# Designing a minibinder for a YgjP-like metallopeptidase domain-containing protein

The target is a YgjP-like metallopeptidase domain-containing protein, with this sequence: MNTEMHIIRLGDIDVDVVQKDIKNLHLSVYPPTGRVHISAPLRMNLETIRIFAISKLGWIKKQQAKLVNQKREAPREYISRESHRFLGKRYLLKIIEHDAPPKVEIKHKTLEMYVRPNTDTPKRHAVLEEWYRQKLKEMLPELIEKLEKKIPVRVAECRVKKMKTKWGTCNVDARRIWVNLELAKKPLHCLEYILVHEMTHLLERHHNSRFVDYMDHFLPQWRSYKDDLNRYPVSHIDWKY

The starting minibinder is: MSELLKEVFEDLKLDKAVRDFDGDIVVEVNFTLKDGTAEAFLATEEELREILEEEGISEEVIEEVIELWKEVIKKQ

Here is the predicted structure of the unmutated complex.
């Protein structure tokens, strides 16, 4: 990966900067804190990036002000005895300090998180998210292979990403499916539903009667699984960047 | 904004077609998603599609945004 990371201070605002293989600047402001991120081309010097960020300062502050007015749940602390879900089941987090690369293990009803001493909340959050990502990546190939036996399509690629507005997406031309990282917290049949839903878009782009007929055929229980997925909505407080 | 776009975006604005360093036509895009995420960038049609895909936005919504991108070009 050709990436370089920096922090630029603009008064009271810290801007995280990542330089990578892209052509143009991309500025983002994330809930709930209003954290500011810039992706910038590798060839662009930091002074140019700073000038851009300054030019956007008014817009940044406007977006941050909007976030102050939103309703929020209390943030997760990632401490021992805190409840976290995996495949729909509750596990209690147990923090174990060790002087080695971080890891997460399931033992009975416990998620054991091994981290170095003085690992703060953002780093613990990242460790758990990477564990969720790896768990999904382990499950997806077999699930897709099984579903391809029932659904007459081929999935060229399936990727995992934390998404803001959808549980999954399908790029029909690329035959690429994205699944939301948050599905690692839901019962497995919710992941199955989303995969069937996105794979069906390779046959019918729109949510019309043909799409419904396909879903009824490929996954007769899909309405029940959809209801299960919607019963526990994703908290936007979990969208820290 | 159409009803489809209103379901995804709190705010969406495309304007100012210019050429980037490589000579490609880019449009300034600003949006806020319903979760409060806000983004600002310059993009070609293809780059805009990629960015929206990475945000988890459906193909149906992406195609409408791409049409707005094309409208900016026609006005200039």
């Amino acid at each position: 990966m050709n990436t370089e990371m920096h922090i630029i201070r603009l008064g009271d605002i810290d801007v995280d900067v990542v330089q990578k293989d892209i052509k143009n600047l991309h500025l983002s402001v994330y809930p709930p804190t209003g954290r500011v991120h810039i992706s910038a081309p590798l060839r662009m010097n930091l002074e140019t990036i700073r000038i851009f960020a300054i030019s956007k300062l008014g817009w940044i502050k406007k977006q941050q002000a909007k976030l102050v007015n939103q309703k929020r749940e209390a943030p997760r602390e990632y401490i021992s005895r805190e409840s976290h879900r995996f495949l729909g089941k509750r596990y209690l987090l147990k923090i174990i300090e060790h002087d080695a690369p971080p890891k997460v293990e399931i033992k009975h009803k416990t998620l054991e998180m091994y981290v170095r001493p003085n690992t703060d909340t953002p780093k613990r959050h990242a460790v758990l998210e990477e564990w969720y990502r790896q768990k999904l990546k382990e499950m997806l190939p077999e699930l897709i292979e099984k579903l391809e036996k029932k659904i007459p399509v081929r999935v060229a690629e399936c990727r995992v990403k934390k998404m803001k507005t959808k549980w999954g997406t399908c790029n029909v031309d690329a035959r690429r499916i994205w699944v939301n990282l948050e599905l690692a917290k839901k019962p497995l049949h919710c992941l199955e539903y989303i995969l069937v839903h996105e794979m069906t878009h390779l046959l019918e782009r729109h949510h019309n009667s043909r799409f419904v007929d396909y879903m009824d055929h490929f996954l007769p229980q899909w309405r029940s699984y959809k209801d299960d997925l919607n019963r526990y909505p994703v908290s936007h407080i979990d969208w820290k960047y | 904004m159409s009803e489809l776009l209103k379901e995804v975006f709190e705010d969406l604005k495309l304007d100012k077609a210019v050429r980037d360093f490589d000579g490609d036509i880019v449009v300034e895009v600003n949006f806020t998603l319903k979760d409060g995420t806000a983004e600002a960038f310059l993009a070609t049609e293809e780059e805009l599609r990629e960015i929206l895909e990475e945000e988890g936005i459906s193909e149906e919504v992406i195609e409408e945004v791409i049409e707005l991108w094309k409208e900016v070009i026609k006005k200039q």

All structures and binding effects described here are computed predictions, and none has been measured.

## The binder's third strand and its surroundings

Step 1 makes the swaps T32H/A38T/I51Q/E55D, and by the model the binder becomes far less likely to bind. In the starting design, binder Ala38 pairs its backbone with target Val29 and rests against target Trp59 and Gln63. Binder Thr32, Ile51 and Glu55 meet target Gln63, His26 and Lys164, respectively. The variant cannot be placed reliably, and no single swap can be blamed. The start remains the working design.

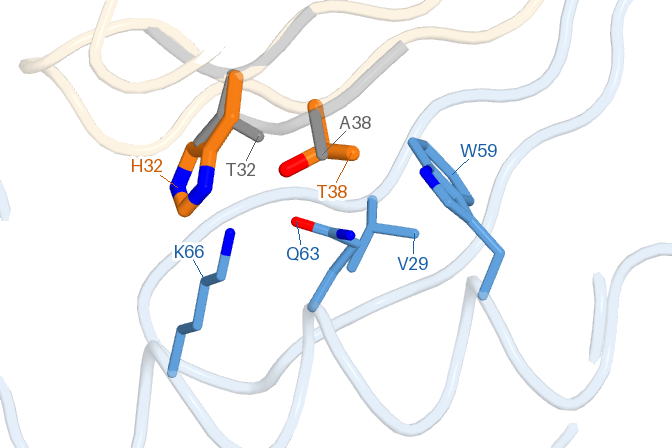
A38T and T32H, laid onto the earlier pose, with old side chains gray, new ones orange, and target Val29, Trp59, Gln63 and Lys66 blue. Throughout, dashed lines are the polar contacts of just the one model drawn; the text goes by what most predictions agree on, which may be fewer bonds.

Step 2, E39H, gives a design predicted to be far more likely to bind. On the binder's third strand, Glu39 hydrogen-bonds to target His26 but only leans on target Ser28. His39 hydrogen-bonds to both. Its ring can donate as well as accept, which may suit these polar neighbours. Although binder Glu54 loses a backbone hydrogen bond to target Lys161, the swap is carried forward.

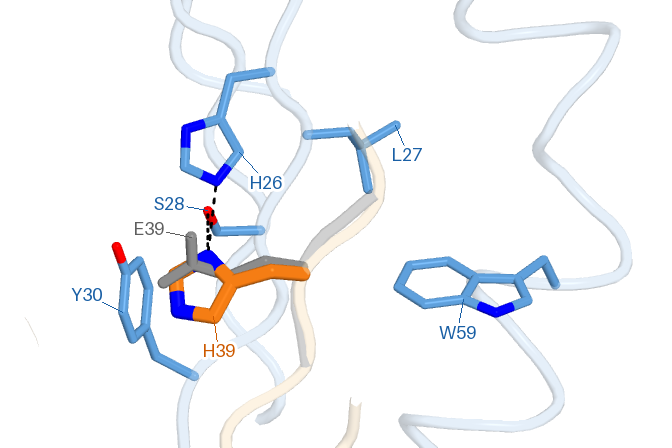
E39H beside target His26, Leu27, Ser28, Tyr30 and Trp59.

With A38Y/H39N in step 3, modelled binding is far less likely, and both swaps are dropped. No dependable bound structure emerges. Tyrosine may crowd target Trp59 and Gln63, and the shorter asparagine may fail to span target His26 and Ser28, but the effects cannot be separated.

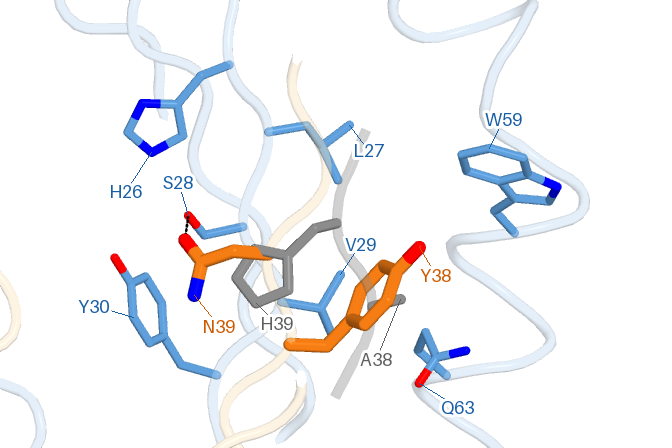
A38Y/H39N with target His26 through Tyr30, Trp59 and Gln63.

Step 4 tries F41W, which the model finds less likely to bind. Either ring lies against target His26, so the larger indole finds no new partner. Binder Asp20 and Glu47 even gain hydrogen bonds to target Asn24, leaving the decline unexplained by the contacts. The binder keeps Phe41.

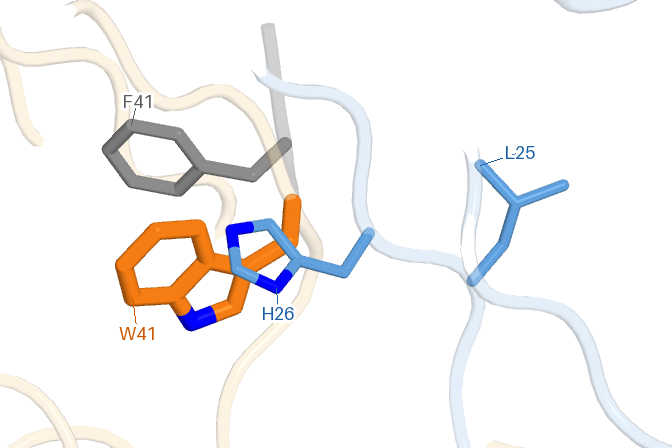
F41W next to target Leu25 and His26.

## The strands, loops and second helix

Step 5 combines D11E/E50R/I51T/S58P, and the result is more likely to bind, by the model. On the binder's first strand, Asp11 has no steady partner, whereas the longer Glu11 forms a salt bridge with target Lys66. Binder Pro58 adds a loop contact with target Lys109, Thr51 sits against target His26 as Ile51 does, and position 50 stays unengaged.

The binder also shifts, and its His39 now rests on target Ser28 without a hydrogen bond and no longer packs against target His26. No swap can take sole credit, and all four enter the working design.

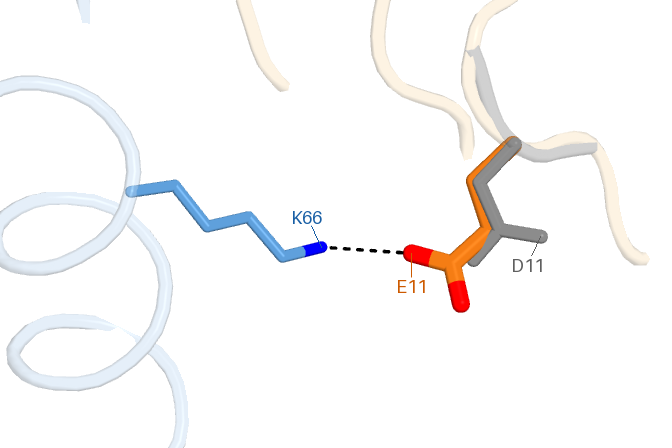
D11E and target Lys66, with the old binder laid onto the new pose.

In step 6, N30S/H39E makes predicted binding far less likely. Binder Ser30 loses the faint touch that Asn30 makes with target Trp59, while the restored Glu39 still meets target His26 and Ser28. These small changes hardly account for the drop. Step 2 suggests that losing histidine matters, though serine may contribute. Neither swap is kept.

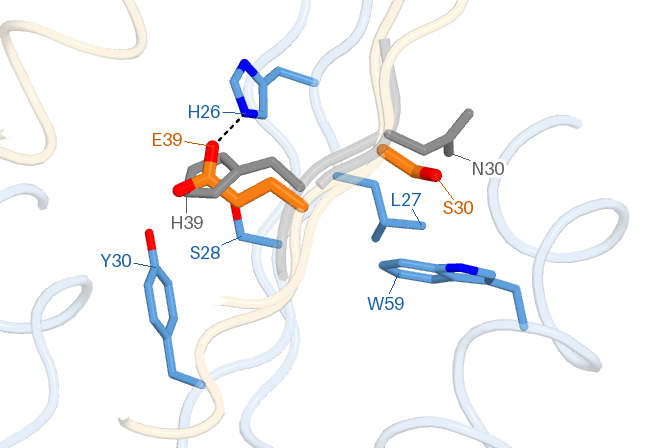
H39E and N30S near target His26, Ser28, Tyr30 and Trp59.

Step 7, F21E, leaves the binder about as likely to bind in the model. Neither side chain at this loop position holds a steady target contact, which probably explains why trading an aromatic ring for a charge matters so little. The working design retains Phe21.

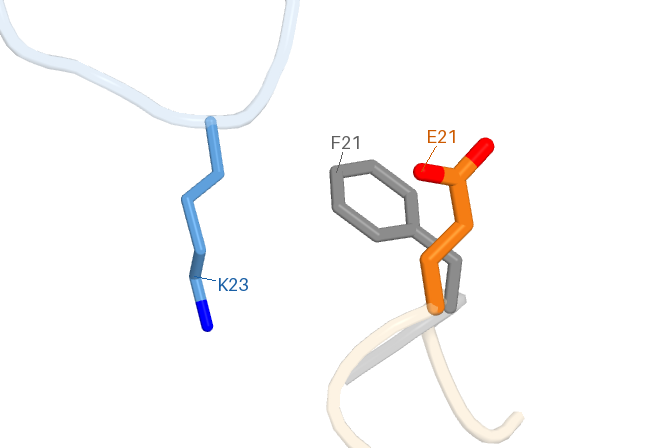
F21E with target Lys23.

## Along the target's strand and the helix bearing Trp59

Step 8 introduces A38I alone, and the model rates it far less likely to bind. Binder Ile38 keeps alanine's backbone pairing with target Val29 and its contact with target Trp59 and Gln63. However, binder Thr32 loses its hydrogen bond to target Gln63, and binder Glu11 its salt bridge to target Lys66. The branched side chain seems to fit at its neighbours' expense, and it is rejected.

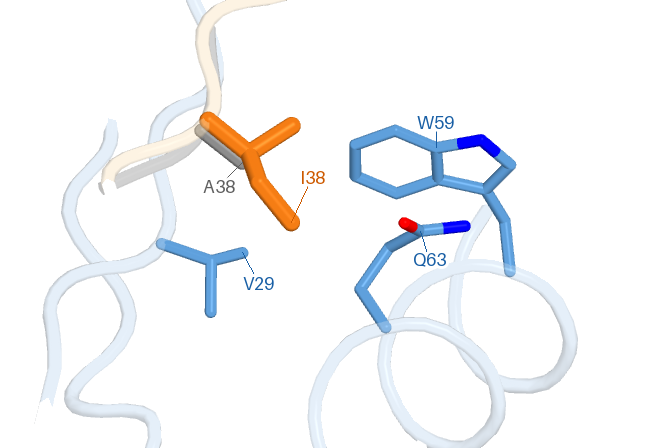
A38I among target Val29, Trp59 and Gln63.

After D24L/F41Q in step 9, binding is predicted to be less likely. Binder Asp24 forms a salt bridge with target Lys23, which the neutral Leu24 only grazes. Binder Gln41 still lies against target His26, but without an aromatic face. Either loss could matter, and the pair is set aside.

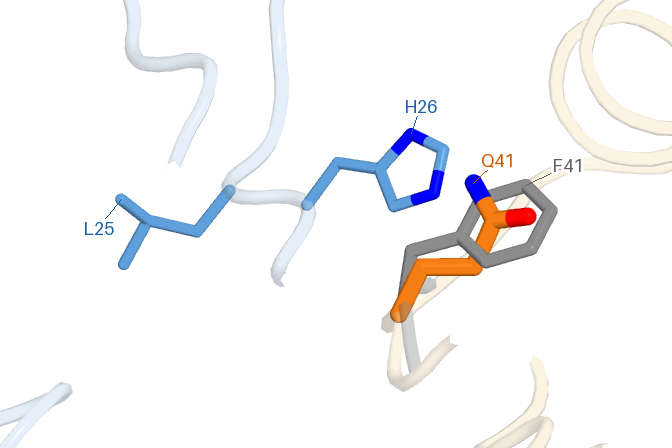
F41Q beside target Leu25 and His26.

Step 10 is A38W, and this variant is far less likely to bind, by the model. Binder Trp38 keeps the backbone pairing and presses against target Leu27, Val29 and Gln63, but not Trp59. Binder Ala40 also parts from target Trp59, and binder Thr32 again loses its bond to target Gln63. Added bulk appears to disturb a close fit, so alanine stays.

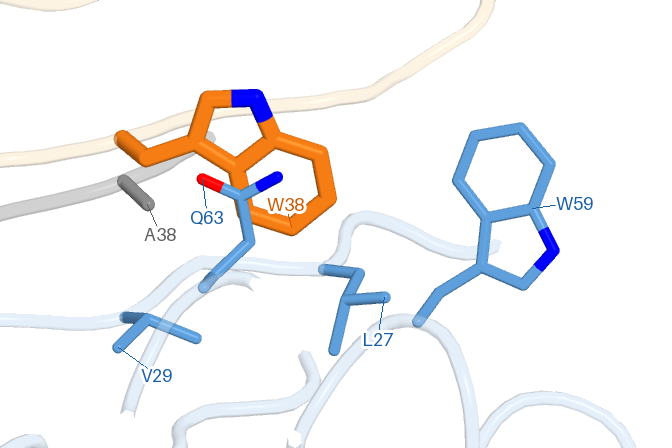
A38W with target Leu27, Val29, Trp59 and Gln63.

Step 11 applies D35V/A40M/E54Y/G56N, making modelled binding far less likely. Binder Met40 preserves alanine's backbone bond to target Leu27 and also reaches target Lys56. But the pose moves, and the other swapped positions disengage. Gone are the salt bridges from binder Asp35 to target Arg90 and from binder Glu54 to target Arg231, along with backbone bonds from binder Gly56 to target Gly88 and Arg90. These losses plausibly outweigh the extra packing, and nothing is kept.

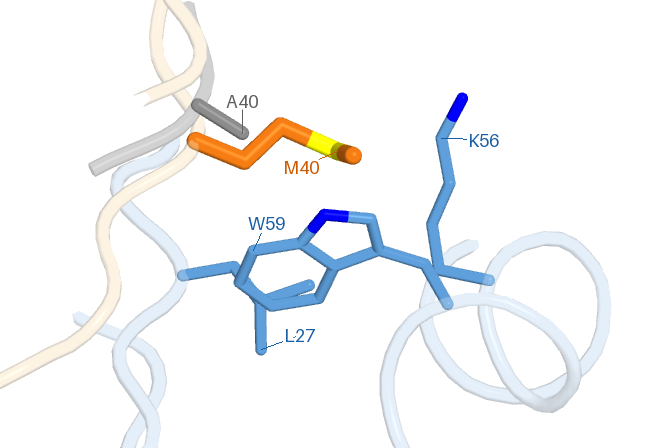
A40M near target Leu27, Lys56 and Trp59.

The model judges step 12, A38V/E47Q, far less likely to bind. Binder Val38 retains alanine's contacts, and Gln47 only brushes target Lys23 and Asn24. New contacts appear elsewhere, including binder Glu7 against target Arg81, yet the bond from binder Thr32 to target Gln63 breaks again. The resemblance to step 8 suggests that even valine is too large. Both swaps are discarded.

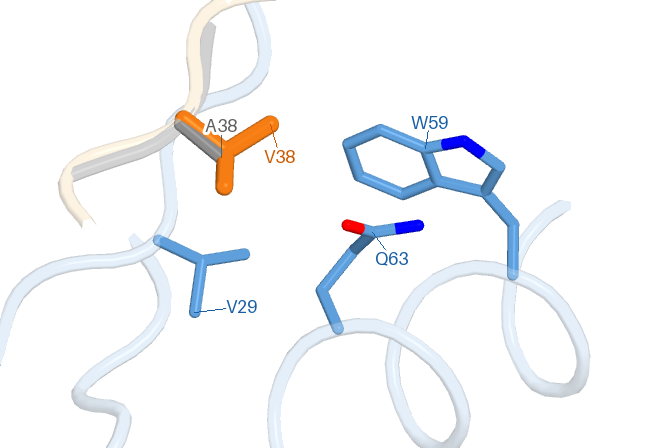
A38V beside target Val29, Trp59 and Gln63.

## Polar positions around the paired strands

Step 13, D20K/L33S/D35S/E47L, is predicted to be less likely to bind. Binder position 20 trades a salt bridge with target Lys23 for a hydrogen bond to target Asn24, and binder Ser35 gives up the bridge to target Arg90. Binder positions 33 and 47 lose only marginal contacts. In the shifted pose, binder Glu11 leaves target Lys66 for target Trp59 and Gln63. Lost charge pairing is a plausible cause, and the working design stands.

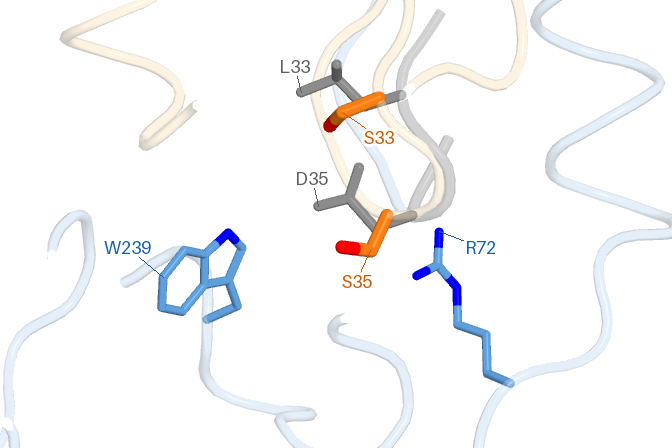
D35S and L33S with target Arg72 and Trp239, the old binder laid onto the new pose.

With E55Q/G56R in step 14, the binder is less likely to bind, by the model. Binder Glu55, on the second helix, forms salt bridges and backbone hydrogen bonds with target Arg85 and Arg90, while binder Gly56 bonds to the backbone of target Gly88 and Arg90. Neither replacement holds a steady contact. Removing an acid and adding a base probably suits this positive patch poorly, and glycine's flexibility may matter too. The swaps are dropped.

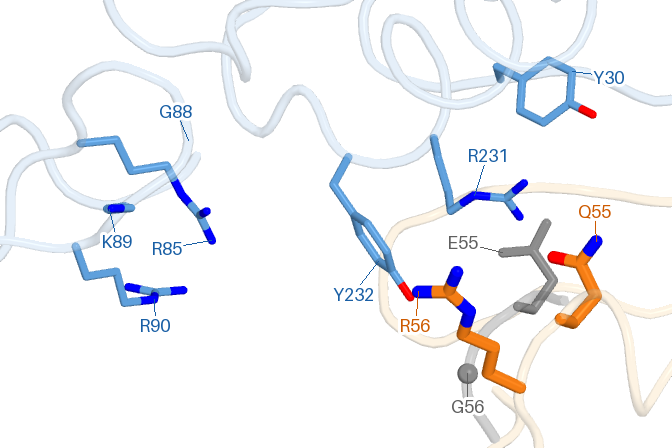
E55Q/G56R with target Arg85, Gly88, Lys89, Arg90 and Arg231.

Step 15 makes the swaps N30E/E47T, and predicted binding becomes more likely. Where binder Asn30 only skims target Trp59, Glu30 packs against it, hydrogen-bonds to it and forms a salt bridge with target Lys56. Binder Thr47 loses a faint contact with target Asn24, and binder His39 regains its hydrogen bond to target Ser28. Glutamate's reach and charge offer a plausible explanation, although neither swap is tested alone. Both join the working design.

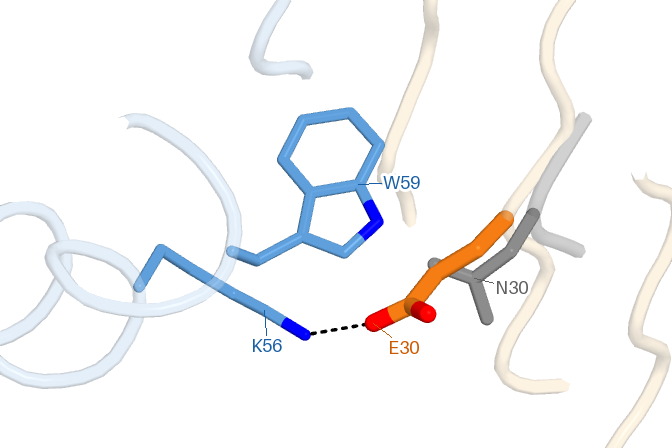
N30E with target Lys56 and Trp59.

Step 16 tests D35V alone, and the model finds binding far less likely. Binder Asp35 reaches from a loop to form a salt bridge with target Arg90, which valine cannot do. The variant has no trustworthy placement, so the cause is uncertain: it may be the lost charge, or a branched residue straining the loop. Aspartate is retained.

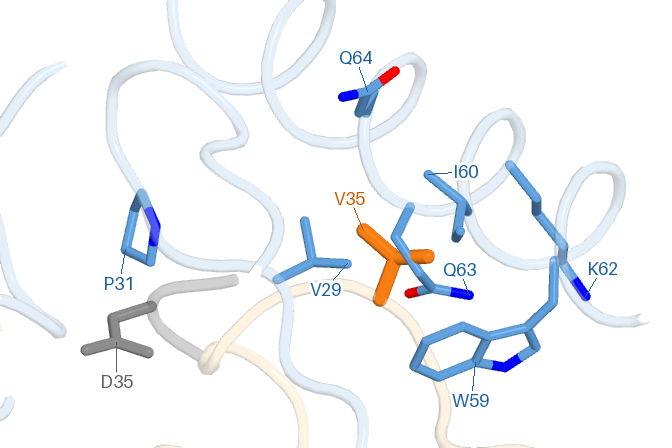
D35V laid onto the earlier pose, near target Val29, Pro31, Trp59 and Gln63.

## The third strand and its flanking contacts

In step 17, D20L/D35Q/A40N/F41S yields a binder far less likely to bind in the model. The swaps remove the binder acids facing target Asn24 and Arg90, put a polar amide where binder Ala40 meets target Trp59, and take away the ring that lies against target His26. With no reliable bound arrangement, the damage cannot be apportioned. None is carried forward.

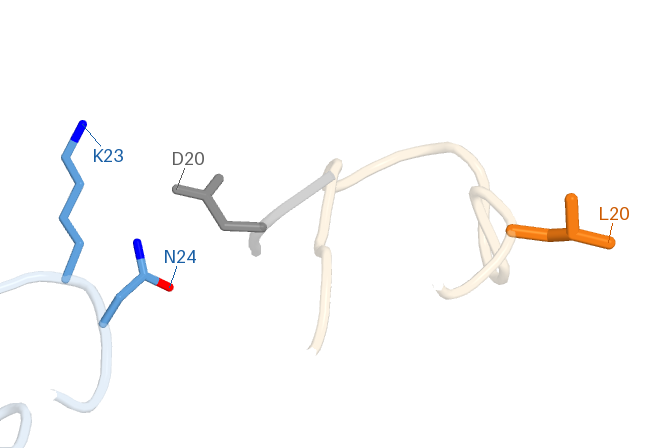
D20L laid onto the earlier pose, with target Lys23 and Asn24.

Step 18 brings L33Y/A38W/L42W/T51S, and computed binding is far less likely. Binder Trp38 adds packing against target Leu27 and Val29, and position 42 leaves target Asn24 for target Phe52 and Lys56. Binder Tyr33 finds no partner, and Ser51 scarcely reaches target His26. As the pose shifts, binder Glu11, Glu30 and Thr32 lose polar links to target Lys62, Lys56 and Gln63, respectively. Step 10 suggests that A38W contributes, and the set is rejected.

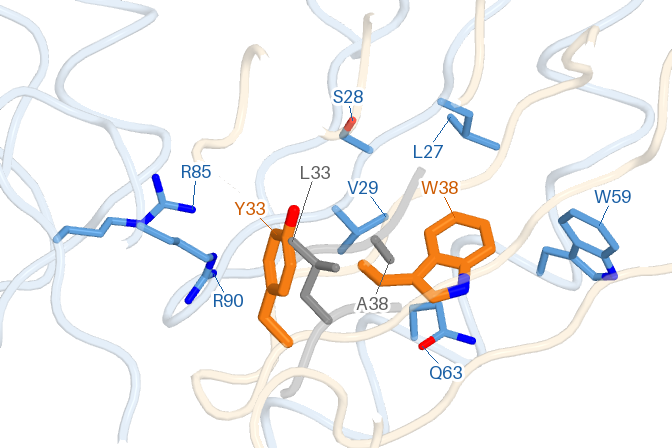
A38W and L33Y with target Leu27, Val29, Trp59, Gln63, Arg85 and Arg90.

## The whole interface

The best design is the one from step 15, carrying D11E/N30E/E39H/E47T/E50R/I51T/S58P. By the model, it is far more likely to bind than the start, and its interface is predicted with confidence.

Its sequence is: MSELLKEVFEELKLDKAVRDFDGDIVVEVEFTLKDGTAHAFLATEETLRRTLEEEGIPEEVIEEVIELWKEVIKKQ

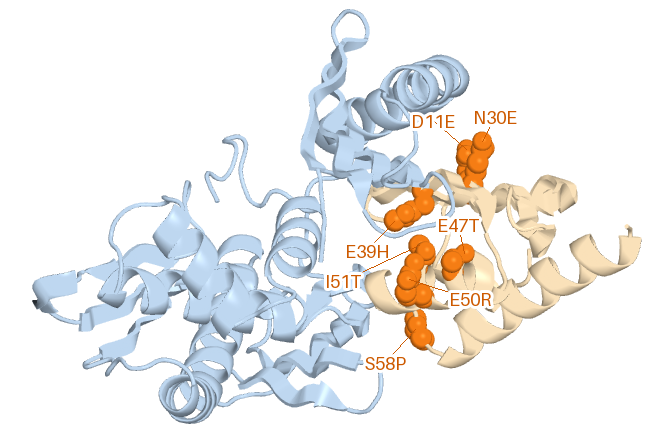
The final complex, with the target pale blue, the binder pale orange and side chains that differ from the start as orange spheres.

The predictions favor a binder strand that pairs with target Leu27 and Val29 through the backbone of positions 40 and 38. Alanine is preferred at binder position 38: every larger residue tried comes with a steep decline and, wherever a structure can be placed, loss of the bond from binder Thr32 to target Gln63. Histidine is favored at binder position 39, facing target His26 and Ser28, and phenylalanine at 41. Binder Ala40 also looks worth keeping, though it is only changed alongside other swaps.

Around this strand, the predictions favor acids facing the target's basic residues. Binder Glu11 meets target Lys62 and Lys66, binder Asp24 meets target Lys23, and binder Glu30 meets target Lys56. Binder Asp35, Glu54 and Glu55 engage the patch of target Arg85, Arg90 and Arg231, with binder Gly56 bonding through its backbone. Of these acids, only Asp35 is tested by itself.

The changes to avoid are added bulk at binder position 38, tryptophan at 41, and neutral or positive replacements for the paired acids. In these models, extra hydrophobic packing does not appear to repay the polar contacts it displaces.